# A minibinder on the helices and loops of a Phytophthora DUF7587 protein

The surface this binder covers, on a DUF7587 domain-containing protein from Phytophthora, is built mainly of helices and loops. It offers tryptophan and histidine rings, with arginines nearby. All structures and binding outcomes here are computed, and none has been tested by experiment.

Target sequence: MPSTTSNLVAQFECTEDQVPERLYRVRYSGNQSLKARVKPAFKSEGDFKQAVEQHLTWCSCERTPFVSLFANKDHAGTWAQRLLEHGYHDVVLLEVDASRLGSLFCVRDLVNRQGVHTTLSERMYEDEFLVLRKIPRRSVLDKTVVSLDSVTEEETASYHSSDSEATRDGDTELSRSFCALHVDGHP

Starting binder, 68 residues: MSLKDKALEEIQQILKDNGKDGEFKVALSEEDGKVTLVSVTKTDGPSDDPKVKQFKIQIEDYLDQFNK

Structure prediction before any mutation:
């Protein structure tokens, strides 16, 4: 028999006409994972909705079984630029084939029709999708390393000769950004 | 009401609804019809709290969408 969790997932997941062809994920030094840190376990509709509501809460330290994706590539790009501006590194924009994802949820639909509550304005989640548990490696079609848009400026040696063999894992300080680790939902 | 005042009101409401009322001071600026973030500081506590950085990024993302 299907589990209670499986029945709830089927109840809330996208219909085919809600699923965009392409979704986007930003990876960065503070969150390199394509896999949620919590396994899905829902005992009720309330448990499912609460997990989504936690995922949409700014700076929540509570983990959820969801991984966020953007439907709007420009929005994902802007988010990536903000991460770079705040000192995160290894920022990569992933293009994902939505047809190769597992259970997928449209946040706007969850809020507008399914009784999920949020304090965010719609412009923050209008292009957000949640995949249950993970983004499979086979769903990733393309990777783009993101850099700051300042090619035409007279930038000096700050990026000069970055191929030094003495380069260490300099991301130790940045990987301790607990807020970045706990906010898995990019808007 | 100015664009800056409207954006600030919305950000403060988000913080209040997330149980952060009074924990952070947010300052915005308005230039050329766009609203930008000036600062986020903790009202009571260390200025290097990781949550300050996270709120800055989330507020900036909000403003990026607000200014469209």
């Amino acid at each position: 028999m299907p589990s209670t969790t499986s029945n709830l997932v089927a109840q809330f997941e996208c219909t085919e006409d809600q699923v965009p062809e392409r979704l986007y994920r930003v990876r960065y030094s503070g969150n390199q994972s394509l896999k949620a840190r919590v396994k899905p376990a829902f005992k009720s509709e309330g448990d499912f909705k609460q997990a989504v509501e936690q995922h949409l809460t700014w700076c929540s330290c509570e983990r959820t079984p969801f991984v966020s994706l953007f439907a709007n590539k420009d929005h994902a790009g802007t988010w990536a630029q903000r991460l770079l501006e705040h000192g995160y590194h290894d920022v990569v924009l992933l293009e994902v084939d939505a047809s190769r994802l597992g259970s997928l949820f449209c946040v706007r639909d969850l809020v507008n029709r399914q009784g999920v509550h949020t304090t965010l304005s719609e412009r923050m989640y209008e292009d957000e999708f949640l995949v249950l548990r993970k983004i499979p490696r086979r769903s990733v079609l393309d990777k783009t390393v993101v850099s700051l848009d300042s090619v035409t400026e007279e930038e000096t040696a700050s990026y000069h000769s970055s191929d030094s063999e003495a380069t260490r894992d300099g991301d130790t300080e940045l990987s301790r950004s607990f807020c970045a680790l706990h906010v898995d939902g990019h808007p | 009401m100015s664009l800056k005042d409207k954006a600030l009101e919305e950000i403060q409401q988000i913080l209040k609804d997330n149980g952060k009322d009074g924990e952070f001071k947010v300052a915005l600026s308005e230039e050329d019809g766009k609203v930008t973030l000036v600062s986020v500081t903790k009202t009571d506590g260390p200025s290097d709290d990781p949550k300050v950085k996270q709120f800055k990024i989330q507020i900036e993302d909000y403003l990026d969408q607000f200014n469209k």

The binder's second helix runs across target Trp58, Trp79, His75, Arg82 and His86, while its first helix meets Trp58, Thr119 and Leu120. Each variant is made from, and compared with, the best design so far, called the reference.

## The face of the second helix

The model suggests that K51V, F55D and E60D, all in the second helix, leave affinity far lower than before. No reliable pose emerges. In the reference, Lys51 only grazes the target, Phe55 rests on target Trp58 and Cys59, and Glu60 hydrogen-bonds to target His86. Replacing a packed ring with a carboxylate is a plausible cause, though the edits cannot be separated.

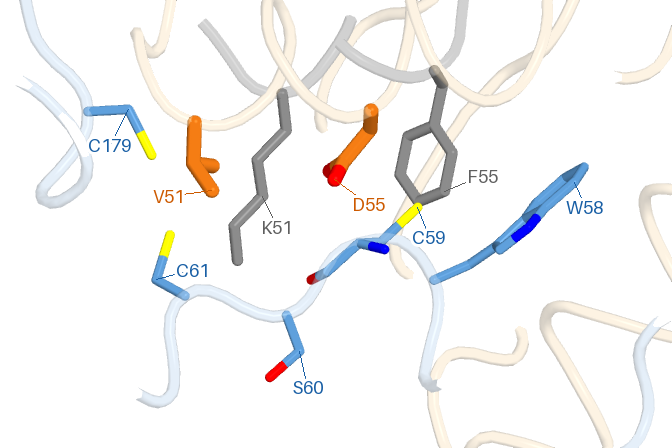
K51V and F55D near target Trp58 and Cys59, with old side chains gray, new ones orange and target residues blue. The close-ups each come from a single predicted structure, whose polar contacts are dashed; the text goes by what most predictions agree on, which may be fewer bonds.

With E60D and D61Y, predicted affinity decreases, and the pose shifts. Asp60 keeps the hydrogen bond to target His86 and forms a salt bridge with Arg82. Tyr61 trades the aspartate's hydrogen bond to target His75 for packing on His75, Thr78, Trp79 and Met124. These reasonable contacts do not explain the decline.

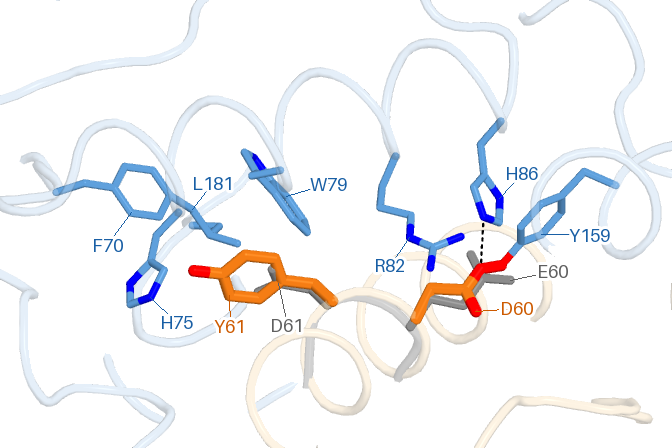
D61Y and E60D near target His75, Trp79, Arg82 and His86, with the old binder laid onto the new pose.

K51R, I57L and K68P are expected to lower affinity sharply, and the model cannot place this variant with confidence. Lys51 and the terminal Lys68 hardly reach the target, whereas Ile57 nestles against target Trp79, His86 and Tyr88. Leucine's different branching may fit poorly there, but the other edits could also be responsible. The starting design remains the reference.

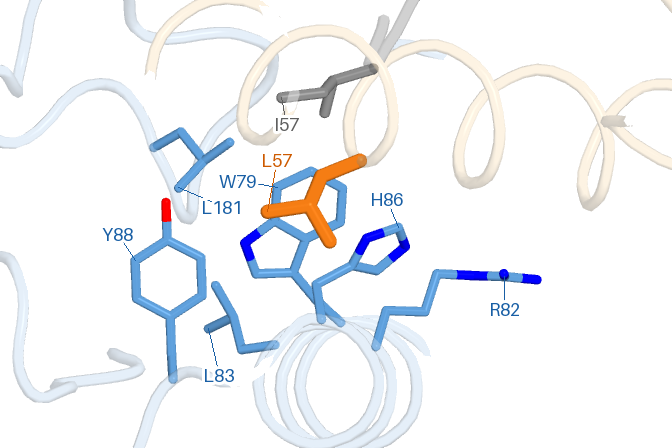
I57L beside target Trp79, His86 and Tyr88.

## The margins near target Thr119 and His86

With D17G in the first helix and K53R in the second, predicted binding goes up. Gly17 gives up most of the aspartate's contact with target Thr119. Arg53, like the lysine, packs on target His86 and Tyr88 and hydrogen-bonds to the His86 backbone. Binder Asn18 gains a hydrogen bond to the backbone of target Trp58, perhaps because its smaller neighbor lets the helix settle. Both edits are carried forward.

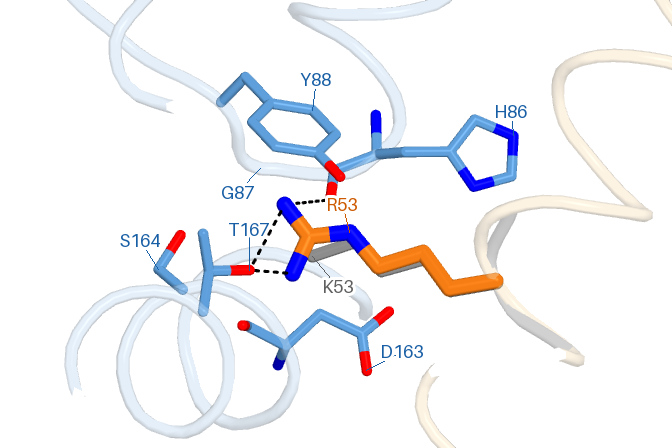
K53R beside target His86 and Tyr88, with the old binder laid onto the new pose.

In silico, the affinity of the Q13Y, R53T and E60V variant falls far below the reference's, and the binder adopts a different pose. Tyr13, in the first helix, reaches target Arg123, but Thr53 has no lasting contact. Val60 loses the glutamate's salt bridge to target Arg82 and hydrogen bond to His86. Short, uncharged side chains seem poorly suited to this polar edge.

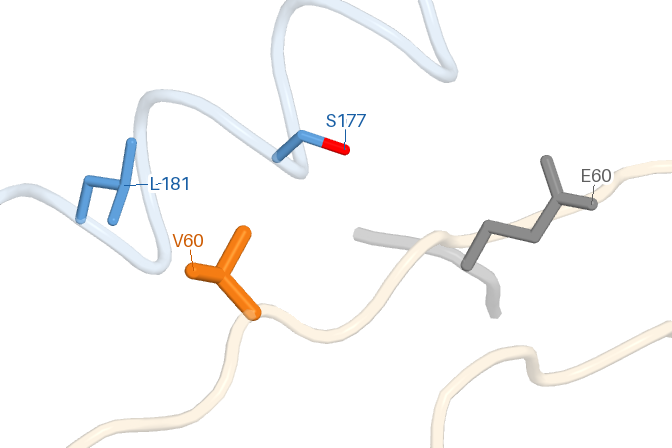
E60V near target Ser177 and Leu181, with the old binder laid onto the new pose.

For D21Y, Q54R and D64Y, the predicted effect on binding is strongly unfavorable, and the pose shifts. Loop position 21 has no stable target contact before or after. Arg54 loses the glutamine's packing on target Leu181, and Tyr64 leans on Thr78 instead of pairing with Arg82. The lost charge pair may be part of the cost.

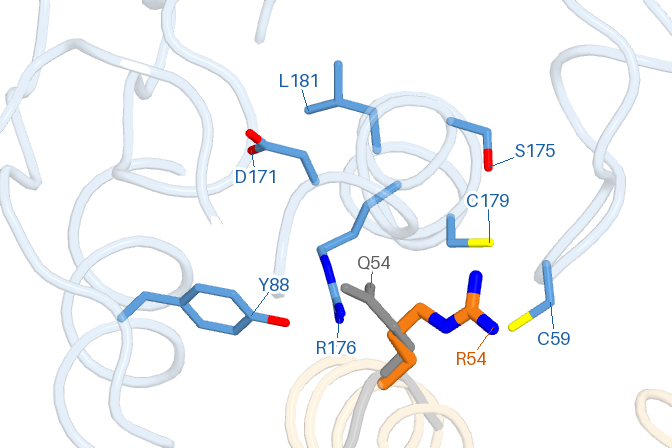
Q54R near target Cys59, Tyr88, Arg176 and Leu181.

## Around target Trp58 and Trp79

The model suggests that Q58K and Q65M in the second helix leave affinity much lower than before. In the reference, binder Gln58 lies on target Trp58, and Gln65 on His75 and Arg123. Without a trustworthy new pose, neither the added charge nor the lost amide can be singled out.

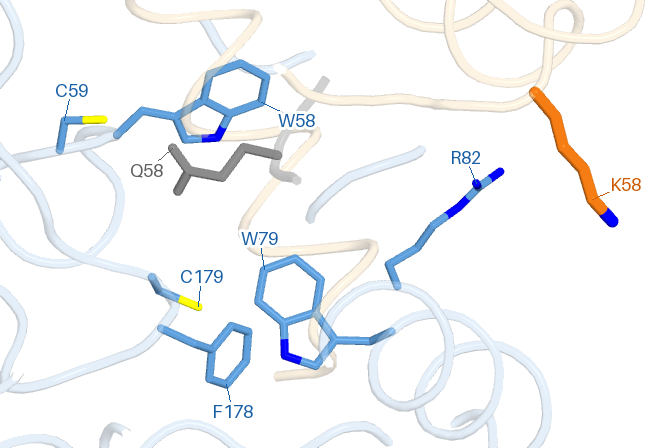
Q58K near target Trp58, Cys59 and Trp79, with the variant laid onto the earlier pose.

With F24Y and I59K, predicted affinity decreases steeply, again without a dependable pose. Phe24, in the first strand, makes no regular target contact, but binder Ile59 packs on target Trp58. Lysine probably puts a charge where a nonpolar side chain is needed, although Tyr24 could also disturb the binder's fold.

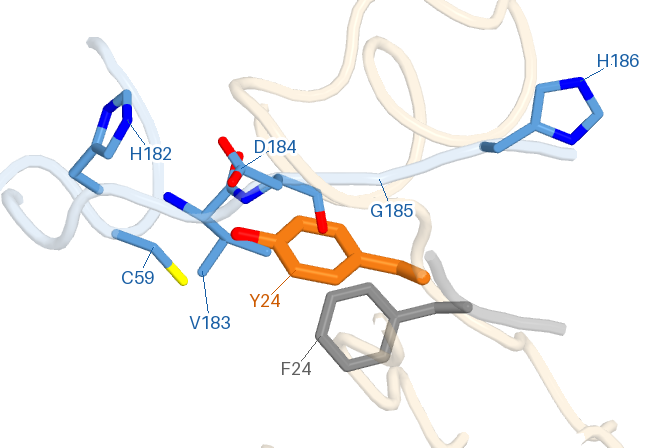
F24Y near target Cys59, His182 and Val183, with the variant laid onto the earlier pose.

I14K, F55V and I59F are expected to lower affinity greatly, and no convincing complex forms. All three original residues pack on target Trp58, with Ile14 also reaching Leu120 from the first helix. Changing charge and size together likely dismantles the nonpolar cradle around that ring.

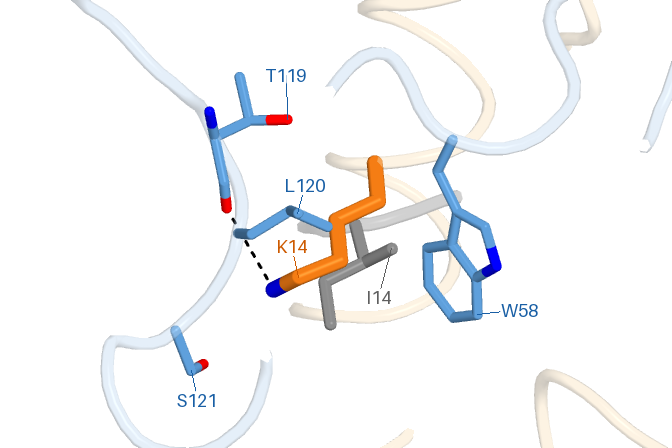
I14K beside target Trp58, Thr119 and Leu120.

With Q54M, I57A and Q58K in the second helix, predicted binding goes up. Met54 exchanges contact with target Leu181 for packing on Tyr28, Cys59, Trp79 and Tyr88, an aromatic-rich setting that suits a flexible, nonpolar chain. Ala57 retains target Trp79 and His86 but releases Leu83 and Tyr88, possibly making room for the methionine. Lys58 extends from target Trp58 to Cys59 and Trp79. Q58K also appeared in a much poorer variant, so its context evidently matters. All three edits join the reference.

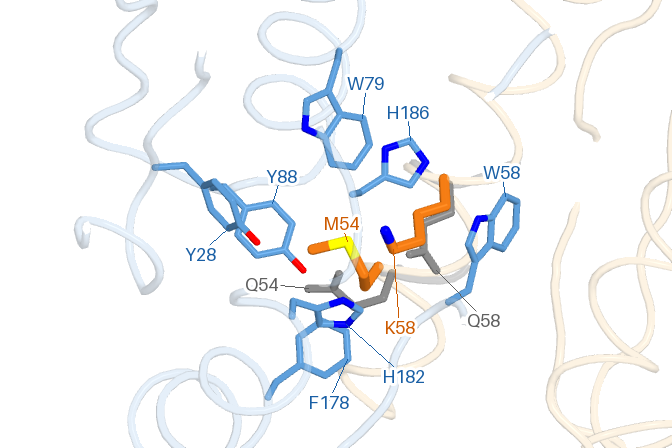
Q54M and Q58K among target Tyr28, Trp58, Trp79 and Tyr88.

In silico, the affinity of the E10P, M54G and K58M variant declines relative to the reference. Gly54 abandons nearly all the methionine's packing, while Met58 still touches both target tryptophans. In the first helix, Pro10 meets target Ser121 but loses the glutamate's salt bridge to Arg123. Binder Asn18, Pro50 and Gln65 also shed contacts. Proline and glycine may additionally destabilize their helices.

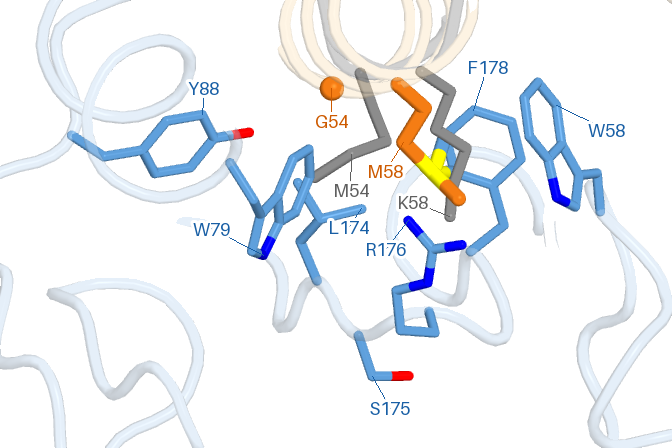
K58M and M54G near target Trp58, Trp79, Tyr88 and Phe178.

## Along the target helix from His75 to His86

For R53V and D61M, the predicted effect on binding is unfavorable. Val53 keeps contact with target His86 but no longer reaches Tyr88. Met61 packs on target His75, Thr78 and Trp79, giving up the aspartate's hydrogen bond to His75. The extra packing apparently does not offset these losses.

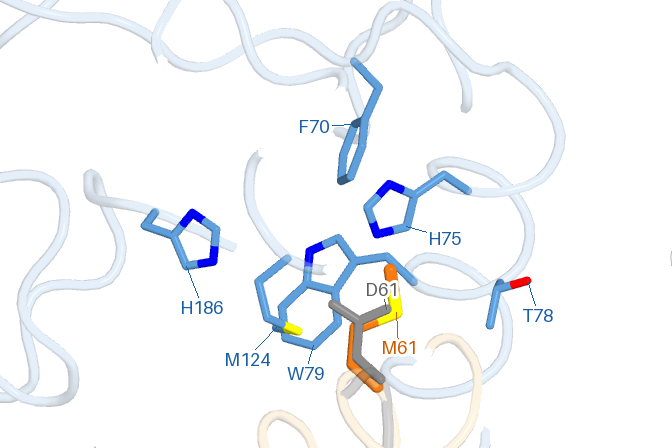
D61M beside target His75, Thr78 and Trp79.

The model suggests that Q13E and D61Y leave affinity higher than before. Glu13, like the glutamine, only skims target Thr119. Tyr61 replaces the aspartate's hydrogen bond with broad packing on target His75, Thr78, Trp79 and Met124, and binder Gln65 and Lys68 now hydrogen-bond to His75. The ring may fill this patch while its neighbors satisfy the histidine. D61Y fared worse alongside E60D on the starting design, so any benefit seems to depend on context. Both edits are kept.

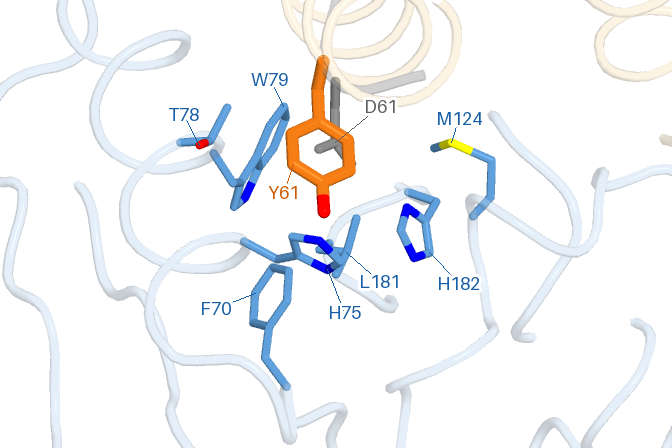
D61Y among target His75, Thr78, Trp79 and Met124.

With K58E and I59E, predicted affinity decreases markedly, and the pose becomes uncertain. In the reference, binder Lys58 lies against target Trp58, Trp79 and Val183 and donates a hydrogen bond to the Leu181 backbone, which a carboxylate cannot do. Glu59 would also bring charge to the isoleucine's place against target Trp58.

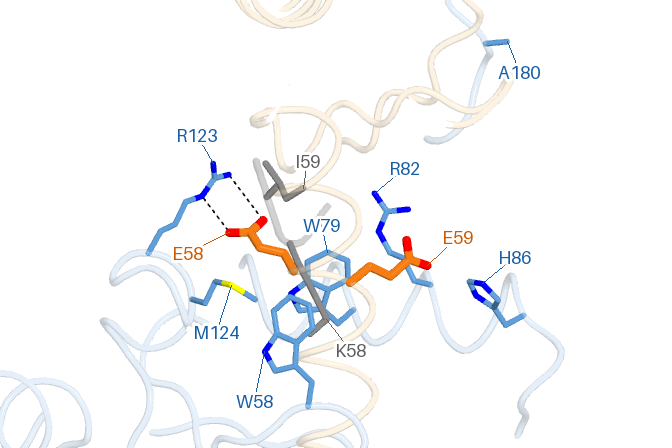
K58E and I59E near target Trp58, Trp79 and Arg82.

R53H, Y61L and F66Q in the second helix are expected to lower affinity, and the pose shifts. His53 only brushes target His86 and Tyr88, while Leu61 keeps the tyrosine's partners and adds Pro187. Gln66 swaps packing on target Arg123 for a hydrogen bond to Ser121. Binder Glu10 and Tyr62 also lose their hold on Arg123, and Gln65 its hydrogen bond to His75. These losses may outweigh new contacts between binder Lys58 and the target's tail.

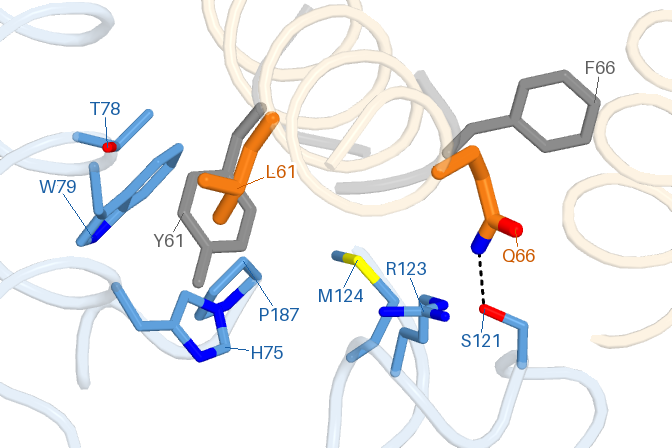
Y61L and F66Q near target His75, Trp79, Ser121 and Arg123.

## The interface as a whole

The best design carries Q13E, D17G, K53R, Q54M, I57A, Q58K and D61Y. It is predicted to bind far better than the start, with a confidently modelled interface.

Final binder: MSLKDKALEEIQEILKGNGKDGEFKVALSEEDGKVTLVSVTKTDGPSDDPKVRMFKAKIEYYLDQFNK

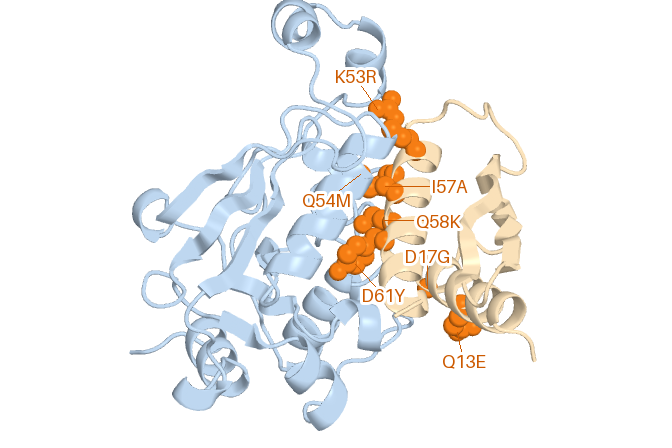
The final complex, with the target pale blue, the binder pale orange and side chains that differ from the start as orange spheres.

Because every variant combines edits, the preferences for single positions are inferences. The predictions favor nonpolar binder residues Ile14, Phe55 and Ile59 around target Trp58, and a flexible Met54 with a small Ala57 against Trp79. In that setting they favor a long, cationic Lys58 across both tryptophans and an aromatic Tyr61 beside target His75, with Gln65 and Lys68 supplying hydrogen bonds.

At the edges, they favor a long, basic residue at binder position 53, over target His86 and Tyr88, and acids facing the target's arginines: Glu60 and Asp64 for Arg82, and Glu10 for Arg123. They disfavor introducing charge at binder positions 14, 55 or 59, shortening the side chains at 53, 54 or 60, and giving up those salt bridges.